The target is a META domain-containing protein from Maritimibacter sp.

Target sequence: MIRLSLTLAAATLALAACSGPAPVAPGANVLPAAESYQDQVWELELVDGAVFSARPVRATVEFSRNGYAFNGACNSRSGNYVLGSAGMLVMTPGEQTEVACADPADARFFALVDAVTELRVTRAGLSLMTADGREMAFRPYS

Starting binder sequence: MKKIKLSKKQLKKILFYLFPNDEAVENIFDKIDDKGLESLQKQVRLLAERFGKDLEEVMKKAEKYWEENQ

Predicted structure:
């Protein structure tokens, strides 16, 4: 909620909106509950509020207790992760494919993934935030 | 322009300092190769920048934390 922060006096209730480096989400010092994001498939819907692809393309993530798996249009990547306070996220590449892909959505997806530093869980779903503040908003796949 | 490359040992200390789940941190480093260490170093720099942390200061605190928890 960009310019409307001053008109949304109830903004204290909508602390999930993107903002600068300051923590804005309730419980910023608390780890997300495992059941809120683990062991389910998440499909990328929006990047900074805009639809990721006009055509249906695979762009998913799944987290287990110790691992992650990303699936793009052509390629996949899996590995280990660690999650910390304020949603700090580190992921190693572990294993990945490098298939030549005619669909530019594949490279776009993994370029965003490469920059992810933060995981957030909201009522809308799962968000992965990049270092420069881009938001990858995922919804439940199944 | 800083050219200093963080060693595997330094990266491990930083992650133990920043992340409370020791088992998950150990899993990050299990069977990690040179390519994975390069990726991890990049991610640590991005994370420090995003969360407003001075990497050199983080390194000093991580060293102190490591010594206190041996």
């Amino acid at each position: 909620m960009i310019r409307l922060s001053l008109t949304l006096a109830a903004a204290t209730l909508a602390l999930a909106a993107c903002s600068g480096p300051a923590p804005v989400a309730p419980g910023a010092n608390v780890l997300p509950a495992a059941e809120s994001y683990q062991d389910q498939v998440w499909e990328l819907e929006l990047v900074d509020g805009a639809v990721f692809s006009a055509r249906p393309v695979r762009a998913t993530v799944e987290f287990s207790r110790n691992g992650y798996a990303f699936n793009g249009a052509c390629n996949s990547r899996s590995g280990n992760y660690v999650l910390g306070s304020a949603g700090m996220l580190v992921m190693t590449p572990g294993e990945q494919t490098e298939v030549a892909c005619a669909d530019p959505a594949d490279a776009r997806f993994f370029a965003l993934v490469d920059a992810v530093t933060e995981l957030r869980v909201t009522r809308a779903g799962l968000s992965l935030m990049t270092a420069d503040g881009r938001e990858m908003a995922f919804r439940p796949y199944s | 322009m800083k050219k200093i490359k963080l060693s595997k040992k330094q990266l491990k200390k930083i992650l133990f300092y920043l992340f409370p789940n020791d088992e998950a941190v150990e899993n990050i480093f299990d069977k990690i190769d040179d390519k994975g260490l390069e990726s991890l170093q990049k991610q640590v720099r991005l994370l420090a920048e995003r969360f407003g942390k001075d990497l050199e200061e983080v390194m000093k605190k991580a060293e102190k934390y490591w010594e206190e928890n041996q």

All structures here are computed models of binder and target, and all binding outcomes are predictions, not measurements.

The first mutant combines L15V in helix 1 with the loop mutation N21D, and predicted affinity falls. L15 has no stable contact with the target, while V15 just grazes target V82. D21 trades a marginal contact with V82 for a salt bridge to target R65, but binder N27 loses its backbone hydrogen bond to target N80. The drop cannot be assigned to either mutation alone, and the starting binder remains the parent sequence.

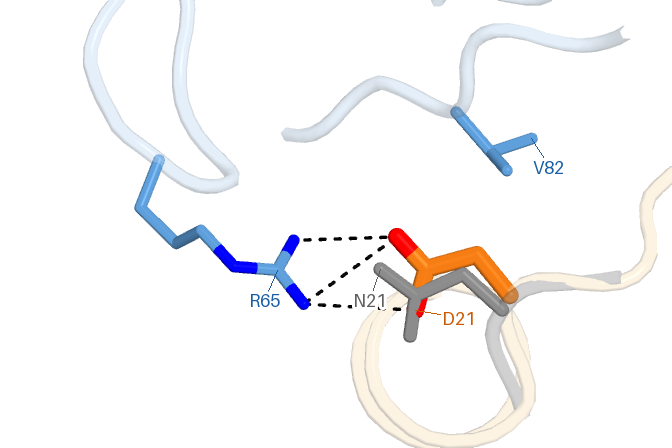
N21D with target R65 and V82, showing the old side chain in gray, the new one in orange and target residues in blue. Dashes in these pictures mark polar contacts in a single prediction; the text goes by what most predictions agree on, which may be fewer bonds.

The loop mutation K53L raises predicted affinity. Neither lysine nor leucine makes a lasting contact with the target here, so any benefit is presumably indirect. Nearby, binder L46 gains a hydrophobic contact with target A115, which may contribute. K53L joins the parent sequence.

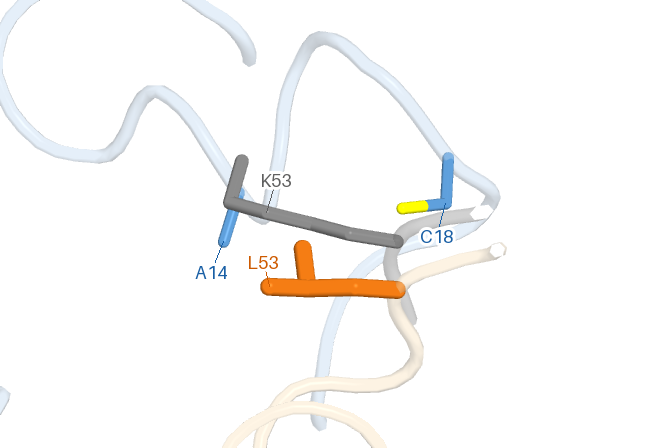
K53L with target A14 and C18.

With P20F, also in a loop, predicted affinity holds about level. Proline lightly brushes target G84, and the larger phenylalanine finds no consistent partner. The binder shifts, bringing its N27 against target N80 and its F51 against target A86, while its L46 leaves target A115. These changes may offset one another, and P20 stays.

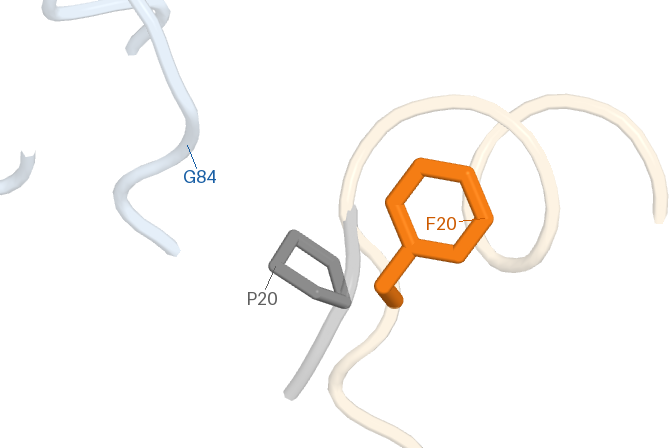
P20F with target G84.

Predicted affinity falls sharply with L47F in helix 3. Leucine fits against target M88 and T117, whereas phenylalanine keeps only M88, and neighboring binder L46 loses target A115. Both side chains are hydrophobic, so the likely problem is shape: a broad, rigid ring fits this space less well than a smaller, branched chain. The parent sequence keeps L47.

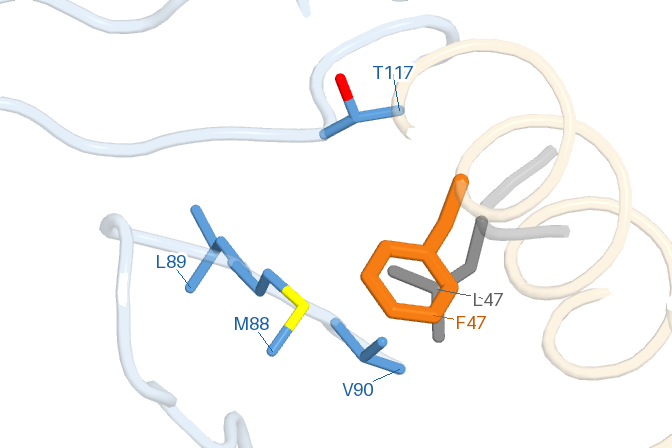
L47F with target M88, L89, V90 and T117.

The helix 3 double mutant Q43W and L47Y also shows a large fall in predicted affinity. In the parent sequence, Q43 hydrogen bonds to the backbone of target D114. W43 instead bonds to the backbone of target L89 and lies along M88, L89 and V90, while Y47 retains target M88 but loses T117. The binder moves, separating its L46 from target A115 and its R50 from target T117 and A131. The two bulky rings probably unseat the helix, and neither is kept.

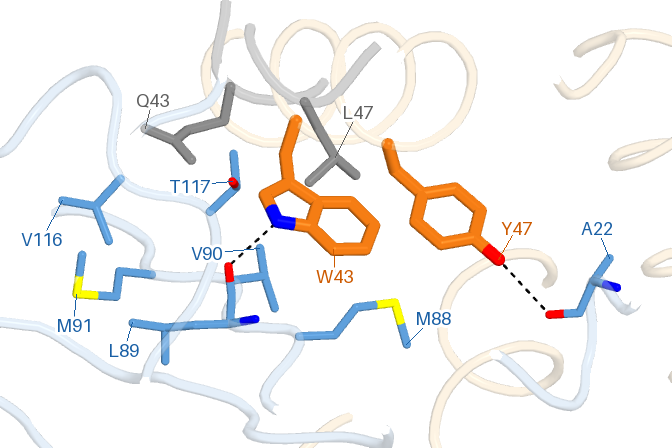
Q43W and L47Y with target M88, L89, V90, M91, V116 and T117.

F51N, further along helix 3, lowers predicted affinity. The phenylalanine ring rests against target M88 and E118, but the small, polar asparagine hardly reaches M88. An added contact between binder N27 and target N80 apparently does not make up for the lost nonpolar surface. F51 is retained.

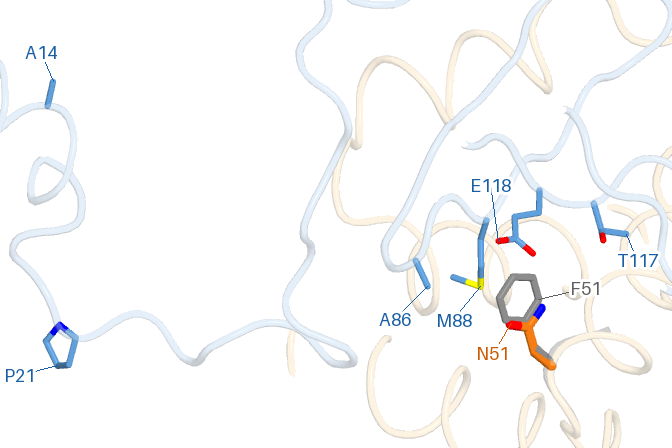
F51N with target A86, M88, T117 and E118.

When N21D is paired with Y65H in helix 4, predicted affinity rises. N21 has no regular partner in this parent sequence, whereas the negatively charged D21 forms a salt bridge with target R65. Binder position 65 makes no stable target contact as either residue, and binder L46 loses target A115. The salt bridge is the most plausible source of the gain, though Y65H is not tested separately. In hindsight, the first mutant's fall may owe more to L15V. Both N21D and Y65H enter the parent sequence.

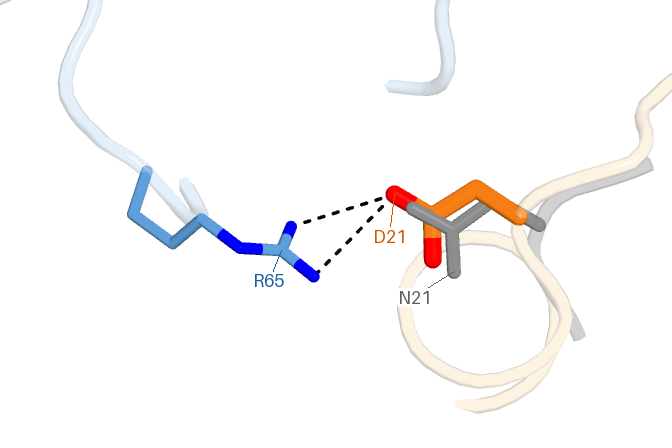
N21D with target R65.

Together, E49R in helix 3 and the loop mutation L53A bring predicted affinity down. E49 skims target A131, and R49 loses even that. Position 53 remains out of contact, yet the binder shifts on the target. The contacts do not explain the fall or distinguish the charge reversal from the loss of leucine. Both mutations are dropped.

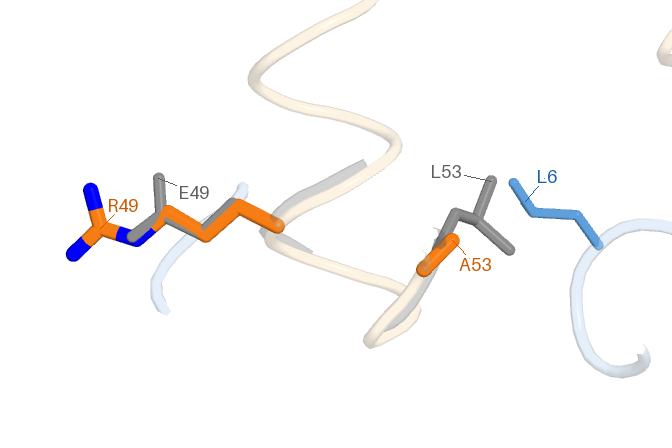
L53A and E49R with target L6, the old binder superimposed on the new pose.

A24R in helix 2 leaves predicted affinity essentially unchanged. Alanine sits against target V82, while arginine reaches along target Y81 and hydrogen bonds to it and to the backbone of target R65. Binder D22 and V25 also pick up target V82, and D22 bonds to the backbone of target L83. The cost of ordering a long, positive side chain near R65 may cancel these gains. A24 stays.

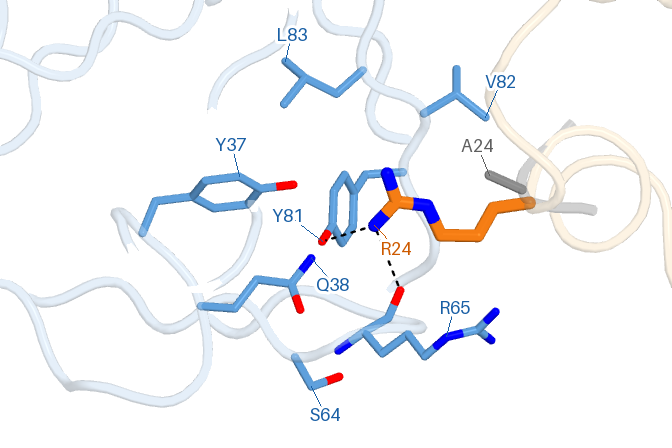
A24R with target R65, Y81, V82 and L83.

Combining Q43L and F51L in helix 3 causes a steep fall in predicted affinity. In the current parent sequence, Q43 lies against target M91 and hydrogen bonds to its backbone. A leucine side chain cannot make that bond and has only glancing contact with target V90, M91, D114 and V116. L51 keeps target M88 but gives up A86 and E118, and binder R50 loses target T117. Either mutation could be costly, and neither is carried forward.

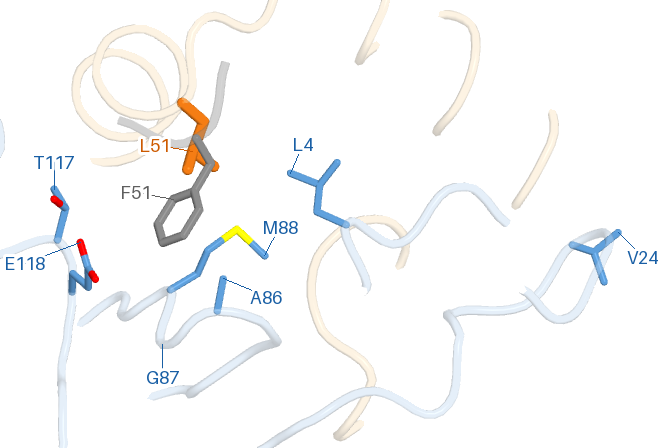
F51L with target A86, G87, M88, T117 and E118.

Predicted affinity falls a long way with I28R in helix 2. Isoleucine nestles among target N80, Y81, V82 and T92, of which arginine keeps only V82. Binder A24 also loses target V82, and binder N27 loses its backbone hydrogen bond to target N80. This strand surface seems to suit a compact hydrophobic residue, with a long, charged one loosening its neighbors too. The parent sequence keeps I28.

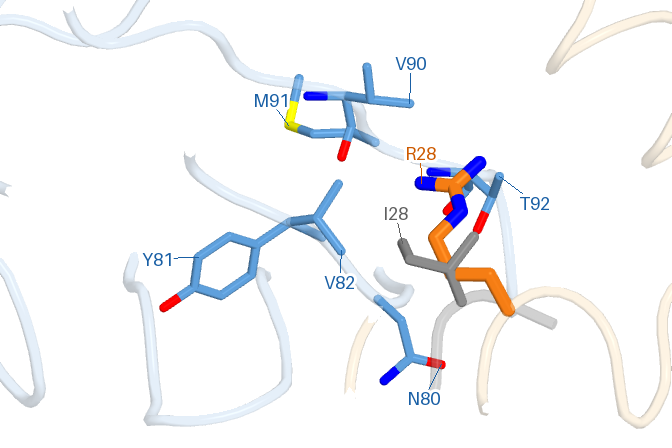
I28R with target N80, Y81, V82 and T92.

The helix 2 mutant carrying E23K and A24M has about the same predicted affinity as the parent sequence. Reversing the charge at position 23 removes a salt bridge to target R65, while methionine keeps alanine's contact with target V82 and adds Y81. The loss and gain may balance, or both may be small. Neither mutation is adopted.

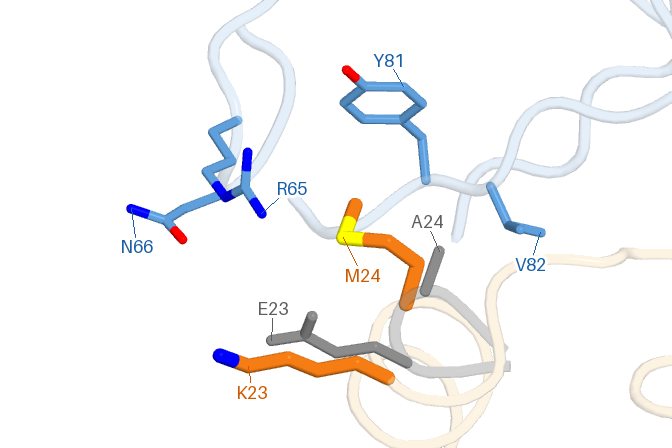
A24M and E23K with target R65, N66, Y81 and V82.

With L18F in helix 1 and D21A in the following loop, predicted affinity falls heavily. F18 makes fuller contact with target M88 than leucine does, but A21 cannot form the salt bridge to target R65, and binder I28 loses target N80. The result is consistent with a useful role for D21, although the added ring may share responsibility. Both mutations are discarded.

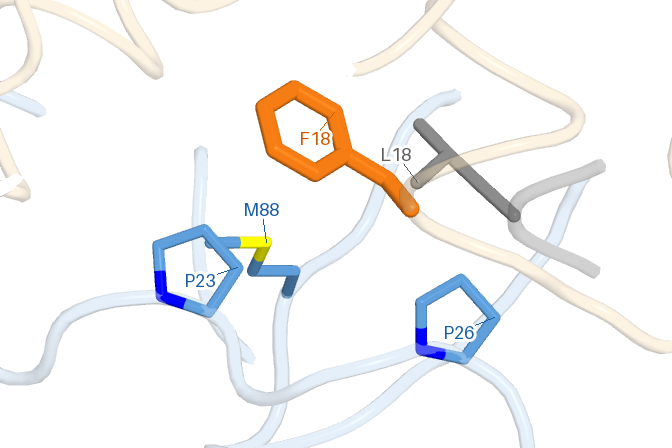
L18F with target P23, P26 and M88.

S39Y in helix 3 raises predicted affinity. Serine touches only target P93. Tyrosine spreads across target T92, P93 and D114 and hydrogen bonds to R77 and D114, so it probably helps by offering both a broad ring and a hydroxyl that reaches charged neighbors. Binder Q43 switches its hydrogen bond from the backbone of target M91 to that of D114, and binder L46 regains target A115. S39Y becomes part of the parent sequence.

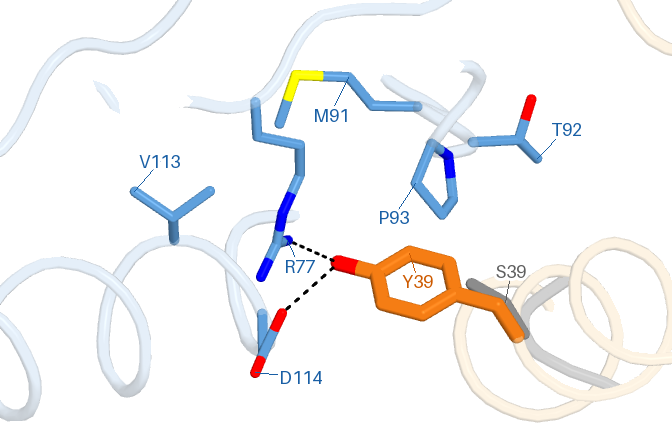
S39Y with target R77, T92, P93 and D114.

Predicted affinity hardly moves with D22P in helix 2. Neither side chain engages the target, although binder A24 loses target V82 and binder L46 loses target A115. Proline may be tolerated because it sits at the start of the helix, where its ring is least disruptive. D22 is retained.

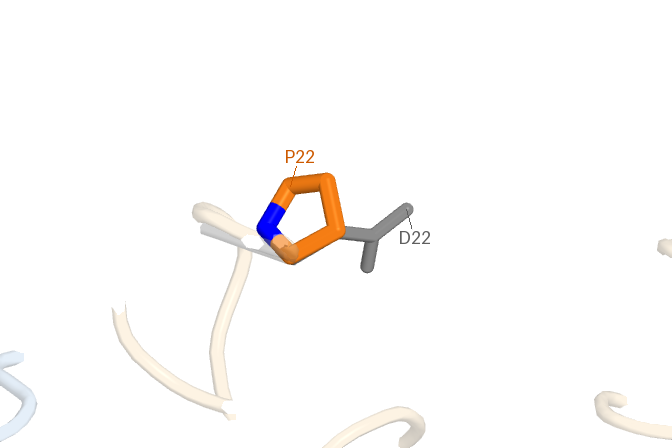
D22P, with no target residue near enough to draw.

The loop mutation I32L likewise leaves predicted affinity about where it is. Isoleucine has no persistent target contact, and leucine only grazes target P93. Binder Y39, L40 and L46 lose packing against target D114, T92 and A115, respectively, with no evident net cost. The parent sequence keeps I32.

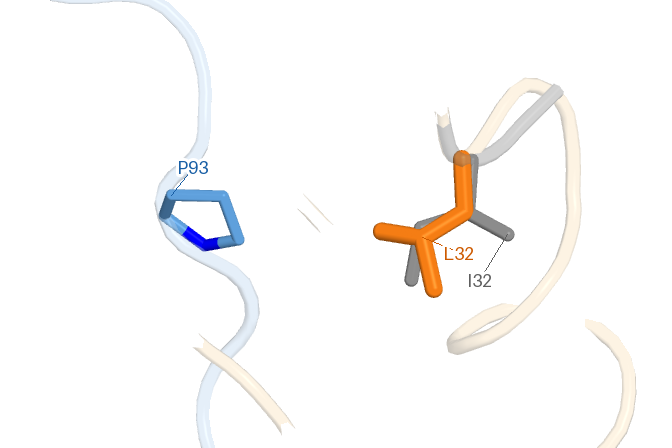
I32L with target P93, the old binder superimposed on the new pose.

The best design overall carries N21D, S39Y, K53L and Y65H. Its predicted affinity is far above that of the starting binder, and its interface is modeled with confidence.

Final binder sequence: MKKIKLSKKQLKKILFYLFPDDEAVENIFDKIDDKGLEYLQKQVRLLAERFGLDLEEVMKKAEKHWEENQ

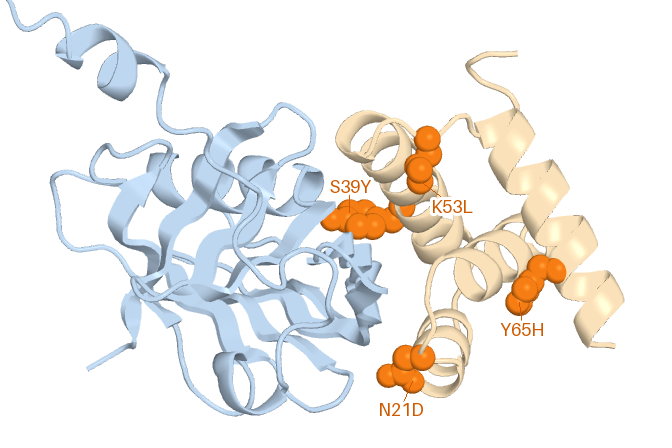
The whole final complex, with the target in pale blue, the binder in pale orange and side chains that differ from the start as orange spheres.

Against this target, the predictions favor closely fitted hydrophobic side chains over the strands, with polar contacts around them. Binder F19, which is never varied, covers target V82, L83, G84, M88 and V90. Position 28 suits a compact hydrophobe such as isoleucine against target N80, Y81, V82 and T92. Around target M88, the binder does best with leucine at 47 and phenylalanine at 51.

Among the polar contacts, the models favor tyrosine at 39, reaching target R77 and D114. They also support an acidic residue at 21 facing target R65, and glutamine at 43 bonding to the target backbone, though that evidence comes from double mutants. Leucine is preferred to lysine at 53 despite making no direct contact.

The changes to avoid are an aromatic ring at 47, arginine at 28, a small polar residue at 51 and, less certainly, replacing D21 or Q43. Extra contacts alone, such as those from a longer side chain at 24, do not guarantee a rise in predicted affinity.